# Side-chain replacements in a minibinder for a Haloferacaceae histidine kinase

The target is a histidine kinase from Haloferacaceae, possibly a single domain of it.

Target sequence: MAELGDDETPDVERIAGEADRRREAWGATLDDMTAMADEFEADGWETVRIPAGDSGPFGPSSGKGDEGAFGLAYVIPGDKAETVADLFEATSFPEYEVYRAENDGRVYMVTALFSPDAETAIFLAGAWDLREALECATVAVEEGQMYTYLQKLDGTVVGVVEHDDPEKFFPNLDAIRRYAPNSDDEDEGDEN

Starting binder: MFYYRDLLKKIAKKIKITPKGYIIYYLEDGRFVVAYYNLADLYDKDGNELPLSELFKLLREAQ

Predicted structure:
Amino acid sequence: MAELGDDETPDVERIAGEADRRREAWGATLDDMTAMADEFEADGWETVRIPAGDSGPFGPSSGKGDEGAFGLAYVIPGDKAETVADLFEATSFPEYEVYRAENDGRVYMVTALFSPDAETAIFLAGAWDLREALECATVAVEEGQMYTYLQKLDGTVVGVVEHDDPEKFFPNLDAIRRYAPNSDDEDEGDEN
Amino acid sequence: MFYYRDLLKKIAKKIKITPKGYIIYYLEDGRFVVAYYNLADLYDKDGNELPLSELFKLLREAQ
Repeated sequence: MAELGDDETPDVERIAGEADRRREAWGATLDDMTAMADEFEADGWETVRIPAGDSGPFGPSSGKGDEGAFGLAYVIPGDKAETVADLFEATSFPEYEVYRAENDGRVYMVTALFSPDAETAIFLAGAWDLREALECATVAVEEGQMYTYLQKLDGTVVGVVEHDDPEKFFPNLDAIRRYAPNSDDEDEGDEN
Repeated sequence: MFYYRDLLKKIAKKIKITPKGYIIYYLEDGRFVVAYYNLADLYDKDGNELPLSELFKLLREAQ
């Protein structure tokens, strides 16, 4: 009977170990976001705290957004998306910070967007795989620009913020290449 | 977060809560989802991890 349950969850011990590590890292990320937001509220700011349901870098080849678009997308719940849309109509978020930690090839990140004029901050927590980052990180470094996209489950974009320092979002490109899907030793993976 | 769980409950044929508090949602085609907090990972029937975009496609279709 225990063996029948094992058939429904193959590699149970490996997957359980991965889930436990990811749960702990994500929990720590959520705790960090809460602590940062609490500090801003203690200083009189309003905060919007959004643990994203899906997040990750996308490059121009992904087909997301306008032609040539790249950045870090956060998929957020619809009620938070309405709040964000209203905020972007009312004010701008010219200042930002990125807090990130890497654990076993995954990045756990809080992007903080600040509107000093409105004394309002948006905190976005996300988790994403370094293996997915190479195209975006390469373009962002070449352009000297990075973008945060806030979007709904259906793909509707409710906010975009331009950033002037792409290196806040990524480890250096050599580190990312260690995790990327193998583009063999020929160094010309984008040629196929 | 809670929104994910409602959608997953709609499409799961069986749900298992593990002793460490993560939840496994078994789908009719043999794929399964391991969820913790507001995040989840998708696996094929053999236990290989599948891209997160496939999970979100399932969730959009279940809406």

All structures and binding outcomes here are computed predictions, not experimental measurements.

## Tyrosine 36 to alanine, leucine 39 to valine, glutamine 63 to valine

With these binder replacements, predicted binding falls far below that of the start. Originally, Tyr36 lies against target Arg22 and Arg23 and hydrogen-bonds to Arg106, while Leu39 meets target Trp26 and Gln63 meets target Leu153. The variant cannot be placed reliably. Smaller side chains probably sacrifice packing, but no single replacement can be blamed.

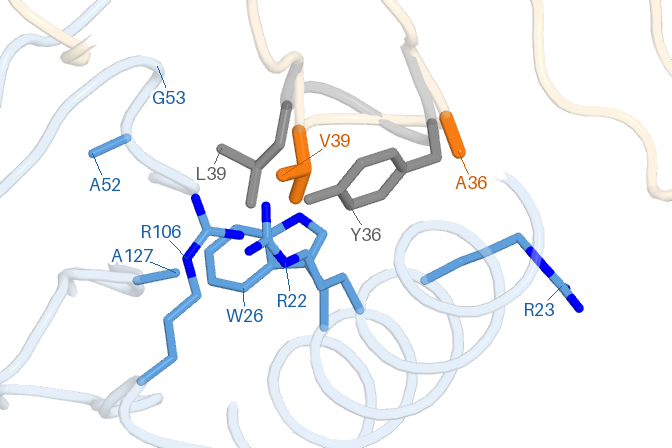
Tyrosine 36 to alanine and leucine 39 to valine, overlaid on the earlier pose, with old side chains gray, new ones orange and target residues, including Arg22, Arg23 and Trp26, blue. These views use one predicted model apiece and draw its polar contacts as dashes; the text counts only contacts that most of the models share.

## Tyrosine 43 to phenylalanine, aspartate 46 to alanine, phenylalanine 56 to valine

Upon these replacements, the complex is predicted to form less readily. Phenylalanine lacks the hydroxyl that Tyr43 offers target Glu18, and valine has less surface than Phe56 to cover target Gly53, Asp54 and Leu153. Binder Asp46 is peripheral. With the new pose uncertain, either loss is only a possible cause.

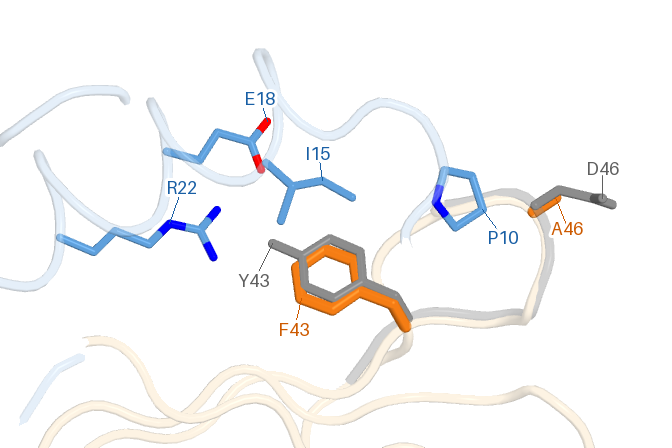
Tyrosine 43 to phenylalanine and aspartate 46 to alanine, overlaid on the earlier pose, near target Pro10, Ile15 and Glu18.

## Tyrosine 37 to aspartate

Computed against the start, this replacement is strongly positive for binding. The loop residue Tyr37 rests on target Arg23, Trp26, Gly27 and Leu30. Aspartate keeps the first two contacts and adds a salt bridge to Arg23, while binder Tyr22 gains contacts with target Asp20 and Arg23. A small acid seems to suit this basic neighborhood. Asp37 is carried forward in the running best.

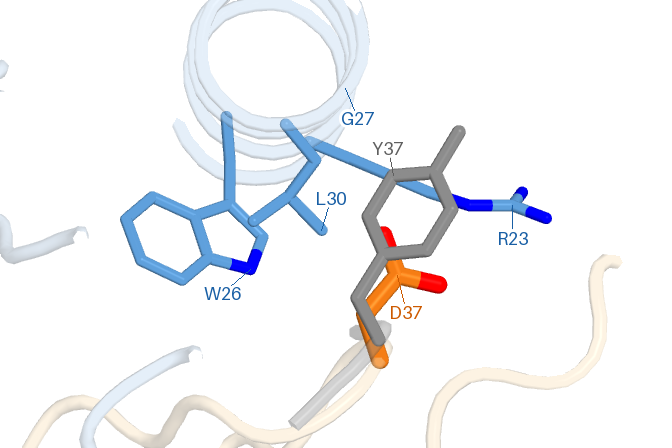
Tyrosine 37 to aspartate, beside target Arg23, Trp26, Gly27 and Leu30.

## Proline 19 to histidine, lysine 20 to tryptophan, tyrosine 43 to valine

Should these replacements be made, recognition of the target is expected to deteriorate. Trp20 reaches target Ala16 but forfeits lysine's salt bridge to target Asp20. Val43 only grazes target Ile15 and cannot hydrogen-bond to Glu18. Binder position 19 makes no lasting contact either way, so the lost polar pairs are plausible causes.

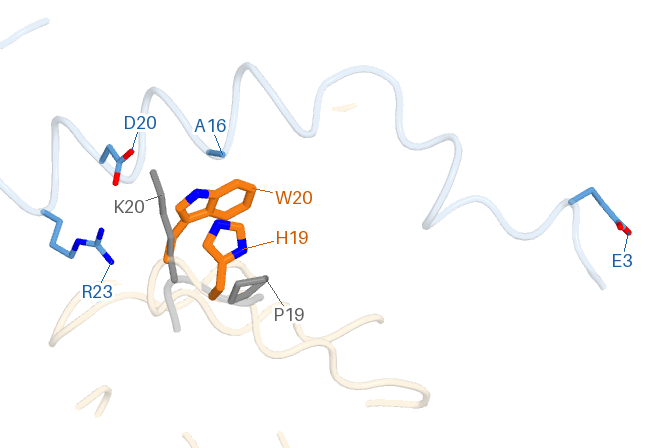
Lysine 20 to tryptophan and proline 19 to histidine, with target Ala16, Asp20 and Arg23.

## Phenylalanine 2 to methionine, tyrosine 22 to leucine, tyrosine 36 to arginine

Consider these three together: predicted affinity is greatly lowered relative to the running best. The binder shifts, and Leu22 meets target Ala16 instead of Ala19, Asp20 and Arg23. Arg36 pairs with target Asp20 but loses the bond to Arg106 and approaches Arg23, which may repel it. Binder position 2 gives up only a marginal contact.

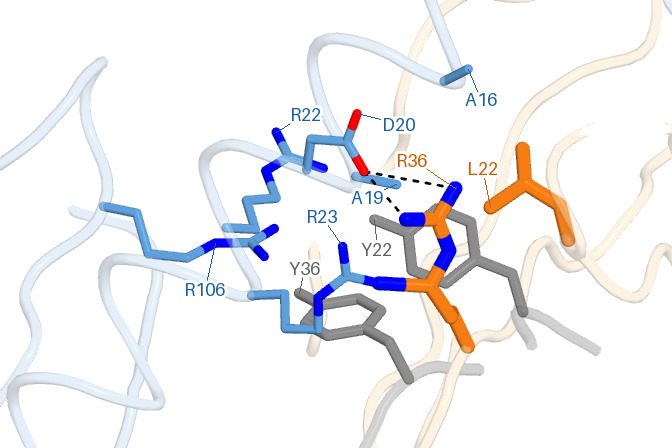
Tyrosine 22 to leucine and tyrosine 36 to arginine, with target Ala16, Asp20, Arg23 and Arg106.

## Lysine 16 to asparagine, phenylalanine 32 to leucine, tyrosine 43 to leucine

Here modelled binding goes down sharply. Phe32 covers target Thr9, Pro10 and Ile15, whereas leucine hardly reaches Ile15. Leu43 retains target Ile15 without the bond to Glu18, and Asn16 loses a faint contact with target Glu3. This patch may need the breadth of aromatic rings.

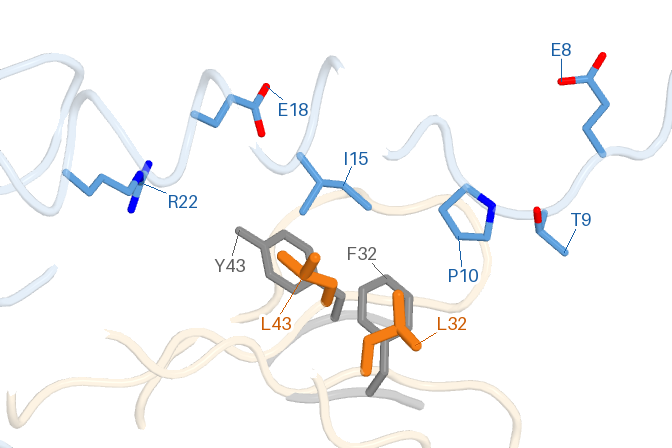
Phenylalanine 32 to leucine and tyrosine 43 to leucine, with target Thr9, Pro10, Ile15 and Glu18.

## Aspartate 41 to glutamate

Upon this replacement, the modelled complex forms much less readily. Asp41, on the binder's fourth strand, bridges target Arg22 and Arg106. Glutamate keeps only Arg22, and binder Tyr36 and Tyr43 lose their hydrogen bonds to the target. Since the charge is unchanged, the extra methylene probably spoils the geometry of this network.

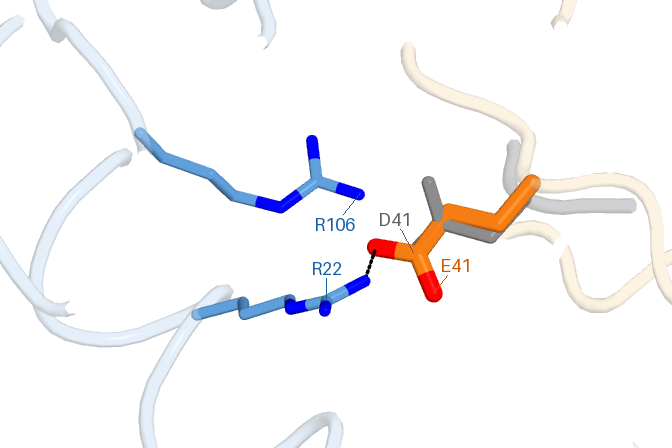
Aspartate 41 to glutamate, with target Arg22 and Arg106.

## Tyrosine 4 to methionine

Against the running best, the computed outcome is strongly negative. Tyr4 leans on target Leu153, whereas methionine meets Gly53. Neighboring binder Tyr3 moves onto Leu153, abandoning target Pro51, Gly53 and Pro77. The ring at position 4 may therefore help organize the loop.

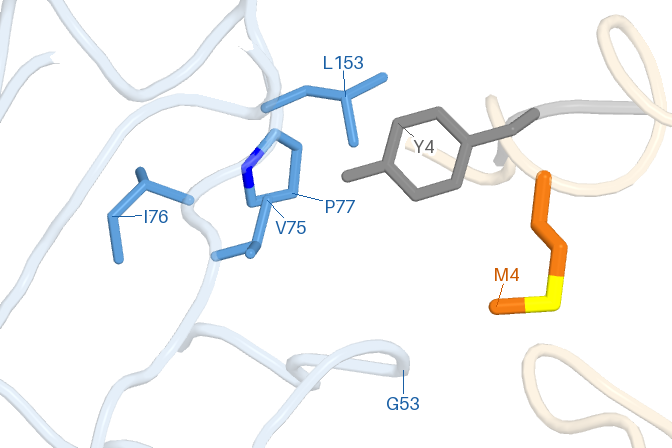
Tyrosine 4 to methionine, with target Gly53, Pro77 and Leu153.

## Glutamate 49 to aspartate

Should this loop acid be shortened, predicted recognition continues essentially unaltered. Asp49 keeps salt bridges to target Arg22 and Arg131 and loses the one to Arg106. New backbone hydrogen bonds to Arg131 may compensate. The running best retains Glu49.

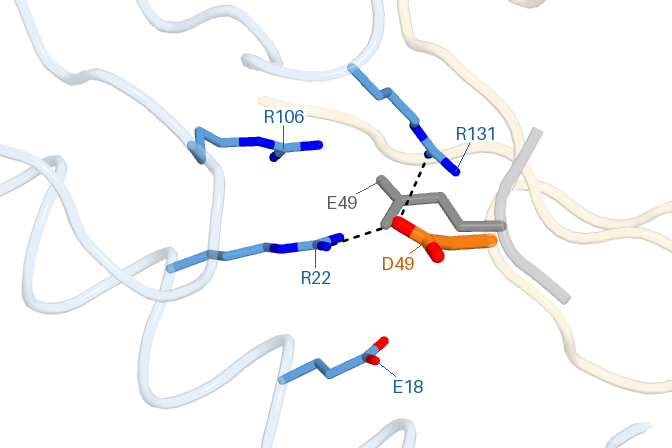
Glutamate 49 to aspartate, with target Arg22, Arg106 and Arg131.

## Lysine 16 to glutamine

Consider this replacement in the first strand: predicted affinity is lowered. Lys16 only brushes target Glu3, and glutamine has no stable partner, so direct contacts explain little. The cost may be indirect, as binder Tyr26 loses its bond to target Thr9, and Phe32 leaves target Thr9 and Pro10.

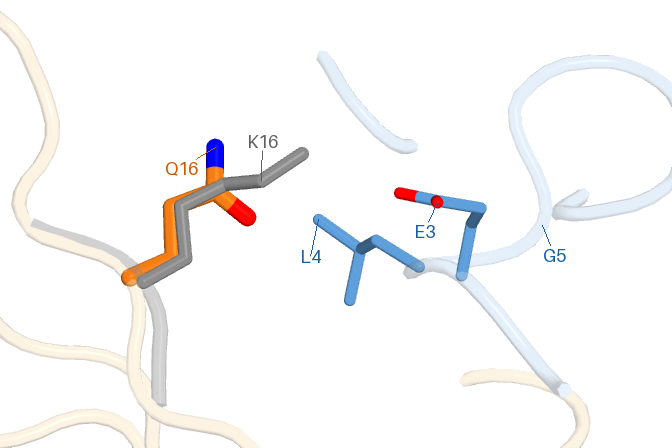
Lysine 16 to glutamine, with target Glu3, Leu4 and Gly5.

## Tyrosine 22 to arginine

With this replacement, predicted binding drops steeply. Tyr22, on the second strand, lies across target Ala19, Asp20 and Arg23 and hydrogen-bonds to Asp20. Arginine instead touches target Ala16 and forms a salt bridge with Asp20, while binder Glu49 loses target Arg106. The new charge pair apparently cannot repay these losses.

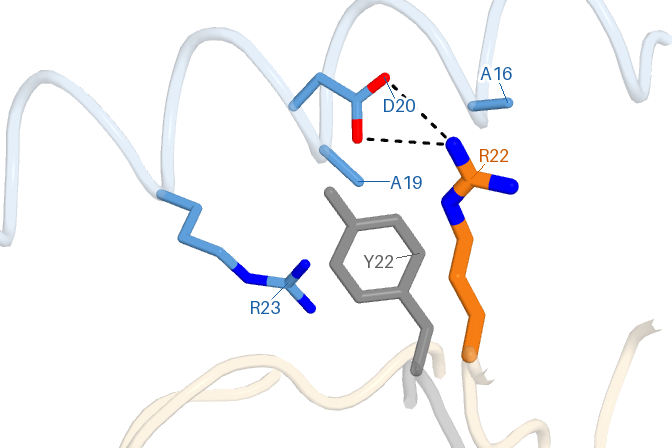
Tyrosine 22 to arginine, with target Ala16, Ala19, Asp20 and Arg23.

## Tyrosine 22 to isoleucine

Upon this replacement, the complex is predicted to form more readily. Isoleucine preserves the packing against target Ala19, Asp20 and Arg23 without tyrosine's hydrogen bonds. Fit against this helix thus seems to matter more than polar bonding, and beta-branched side chains generally suit strands. Ile22 joins Asp37 in the running best.

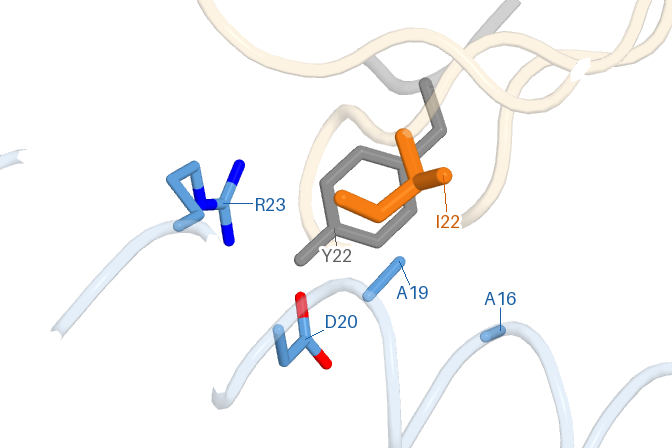
Tyrosine 22 to isoleucine, with target Ala16, Ala19, Asp20 and Arg23.

## Glycine 30 to tyrosine, phenylalanine 32 to threonine, aspartate 37 to isoleucine

Computed against the new running best, this design is strongly negative for binding. Beforehand, Gly30 skims target Leu4, Phe32 covers target Pro10 and Ile15, and Asp37 meets target Arg23 and Trp26. No dependable pose emerges afterward, so added bulk, the missing ring and the missing charge all remain candidate causes.

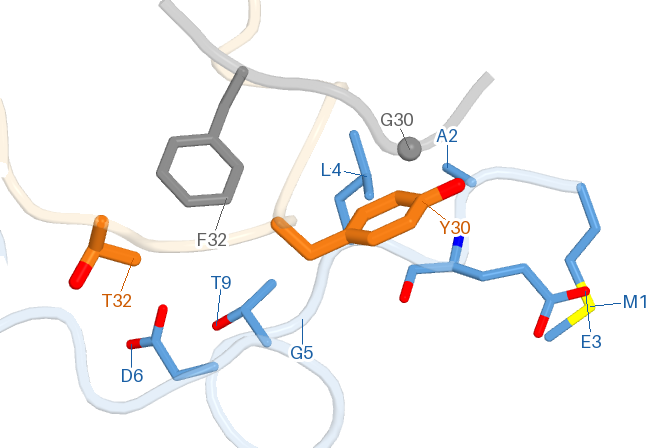
Phenylalanine 32 to threonine and glycine 30 to tyrosine, overlaid on the earlier pose, with target Leu4, Asp6 and Thr9.

## Leucine 39 to glutamine

Should this replacement be made, recognition is predicted to weaken. Both side chains contact target Trp26 from the fourth strand, and glutamine adds a hydrogen bond to the backbone of target Ala52. That bond may not cover the cost of stripping water from an amide.

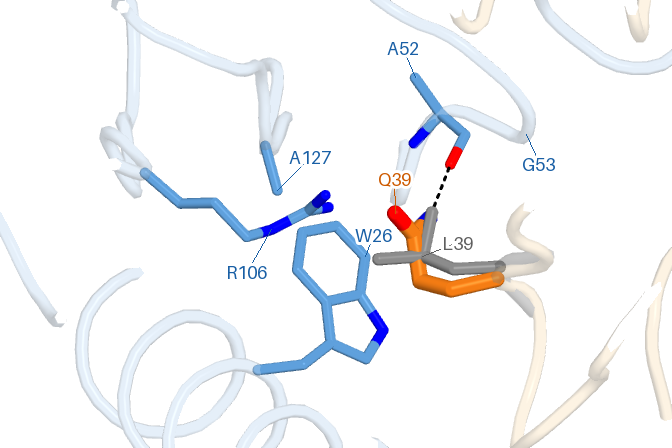
Leucine 39 to glutamine, with target Trp26 and Ala52.

## Phenylalanine 2 to tryptophan, phenylalanine 32 to glutamine, glutamate 49 to valine

Consider this combination: expected affinity is far below that of the running best. Val49 gives up salt bridges to target Arg22, Arg106 and Arg131, Gln32 scarcely reaches target Thr9 and Ile15, and Trp2 finds no steady partner. The lost charge and lost packing may both contribute.

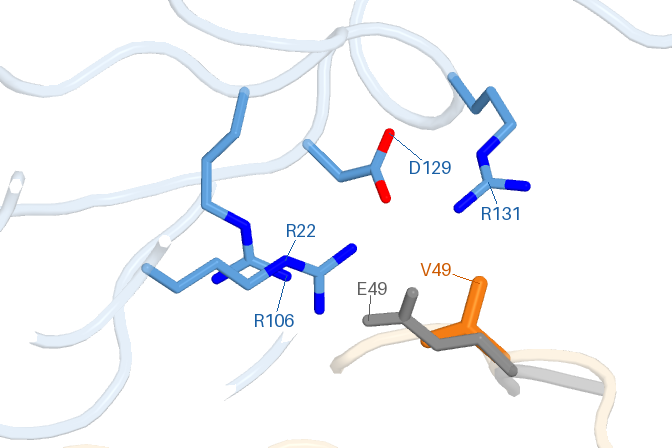
Glutamate 49 to valine, with target Arg22, Arg106, Asp129 and Arg131.

## Phenylalanine 32 to tyrosine, aspartate 46 to serine, leucine 52 to asparagine

With these replacements, predicted binding goes up. Tyr32 keeps a ring on target Ile15 and trades Pro10 for Thr9, while binder Val34 also reaches Ile15. In the second helix, Asn52 hydrogen-bonds to target Asp54, plausibly a better match than leucine against a charged group. Binder Ser46 makes no persistent contact. Their separate effects are unknown, and all three are carried forward.

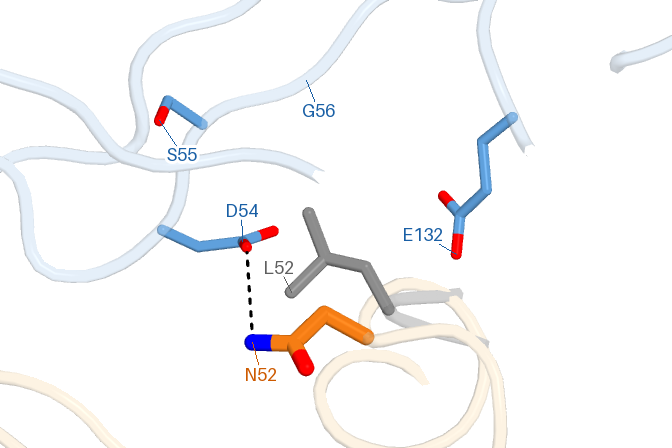
Leucine 52 to asparagine, with target Asp54 and Glu132.

## The overall best design

The best design combines Ile22, Tyr32, Asp37, Ser46 and Asn52. It is predicted to bind far better than the start, with a confidently modelled interface.

Final binder: MFYYRDLLKKIAKKIKITPKGIIIYYLEDGRYVVAYDNLADLYDKSGNELPNSELFKLLREAQ

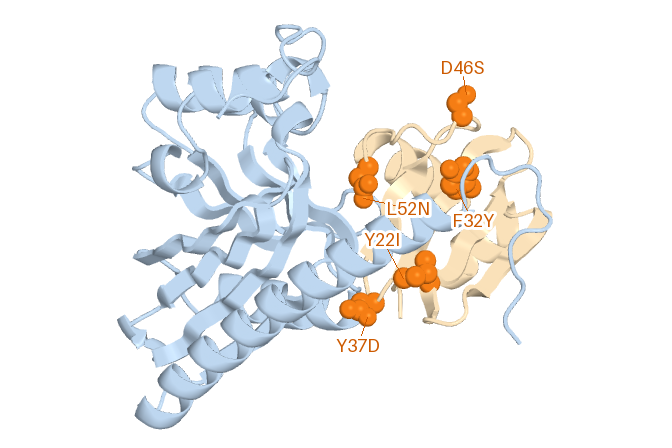
The final complex, with the target pale blue, the binder pale orange and side chains that differ from the start as orange spheres.

## What this target wants from a binder

The predictions favor acids facing the target's arginines: aspartate specifically at binder position 41, either acid at 49, and aspartate over tyrosine at 37, although that residue's salt bridge does not persist in the final model.

For packing, they favor isoleucine at 22 against target Ala19, leucine at 39 against target Trp26, and tyrosine at 4 against target Leu153. Binder Lys16 is preferred to glutamine despite little direct contact. With less certainty, combined replacements support aromatic rings at binder positions 32, 36, 43 and 56, lysine at 20 and asparagine at 52.

The predictions disfavor shrinking those rings, lengthening binder Asp41, and giving up nonpolar fit at 22 or 39 for an extra salt bridge or hydrogen bond.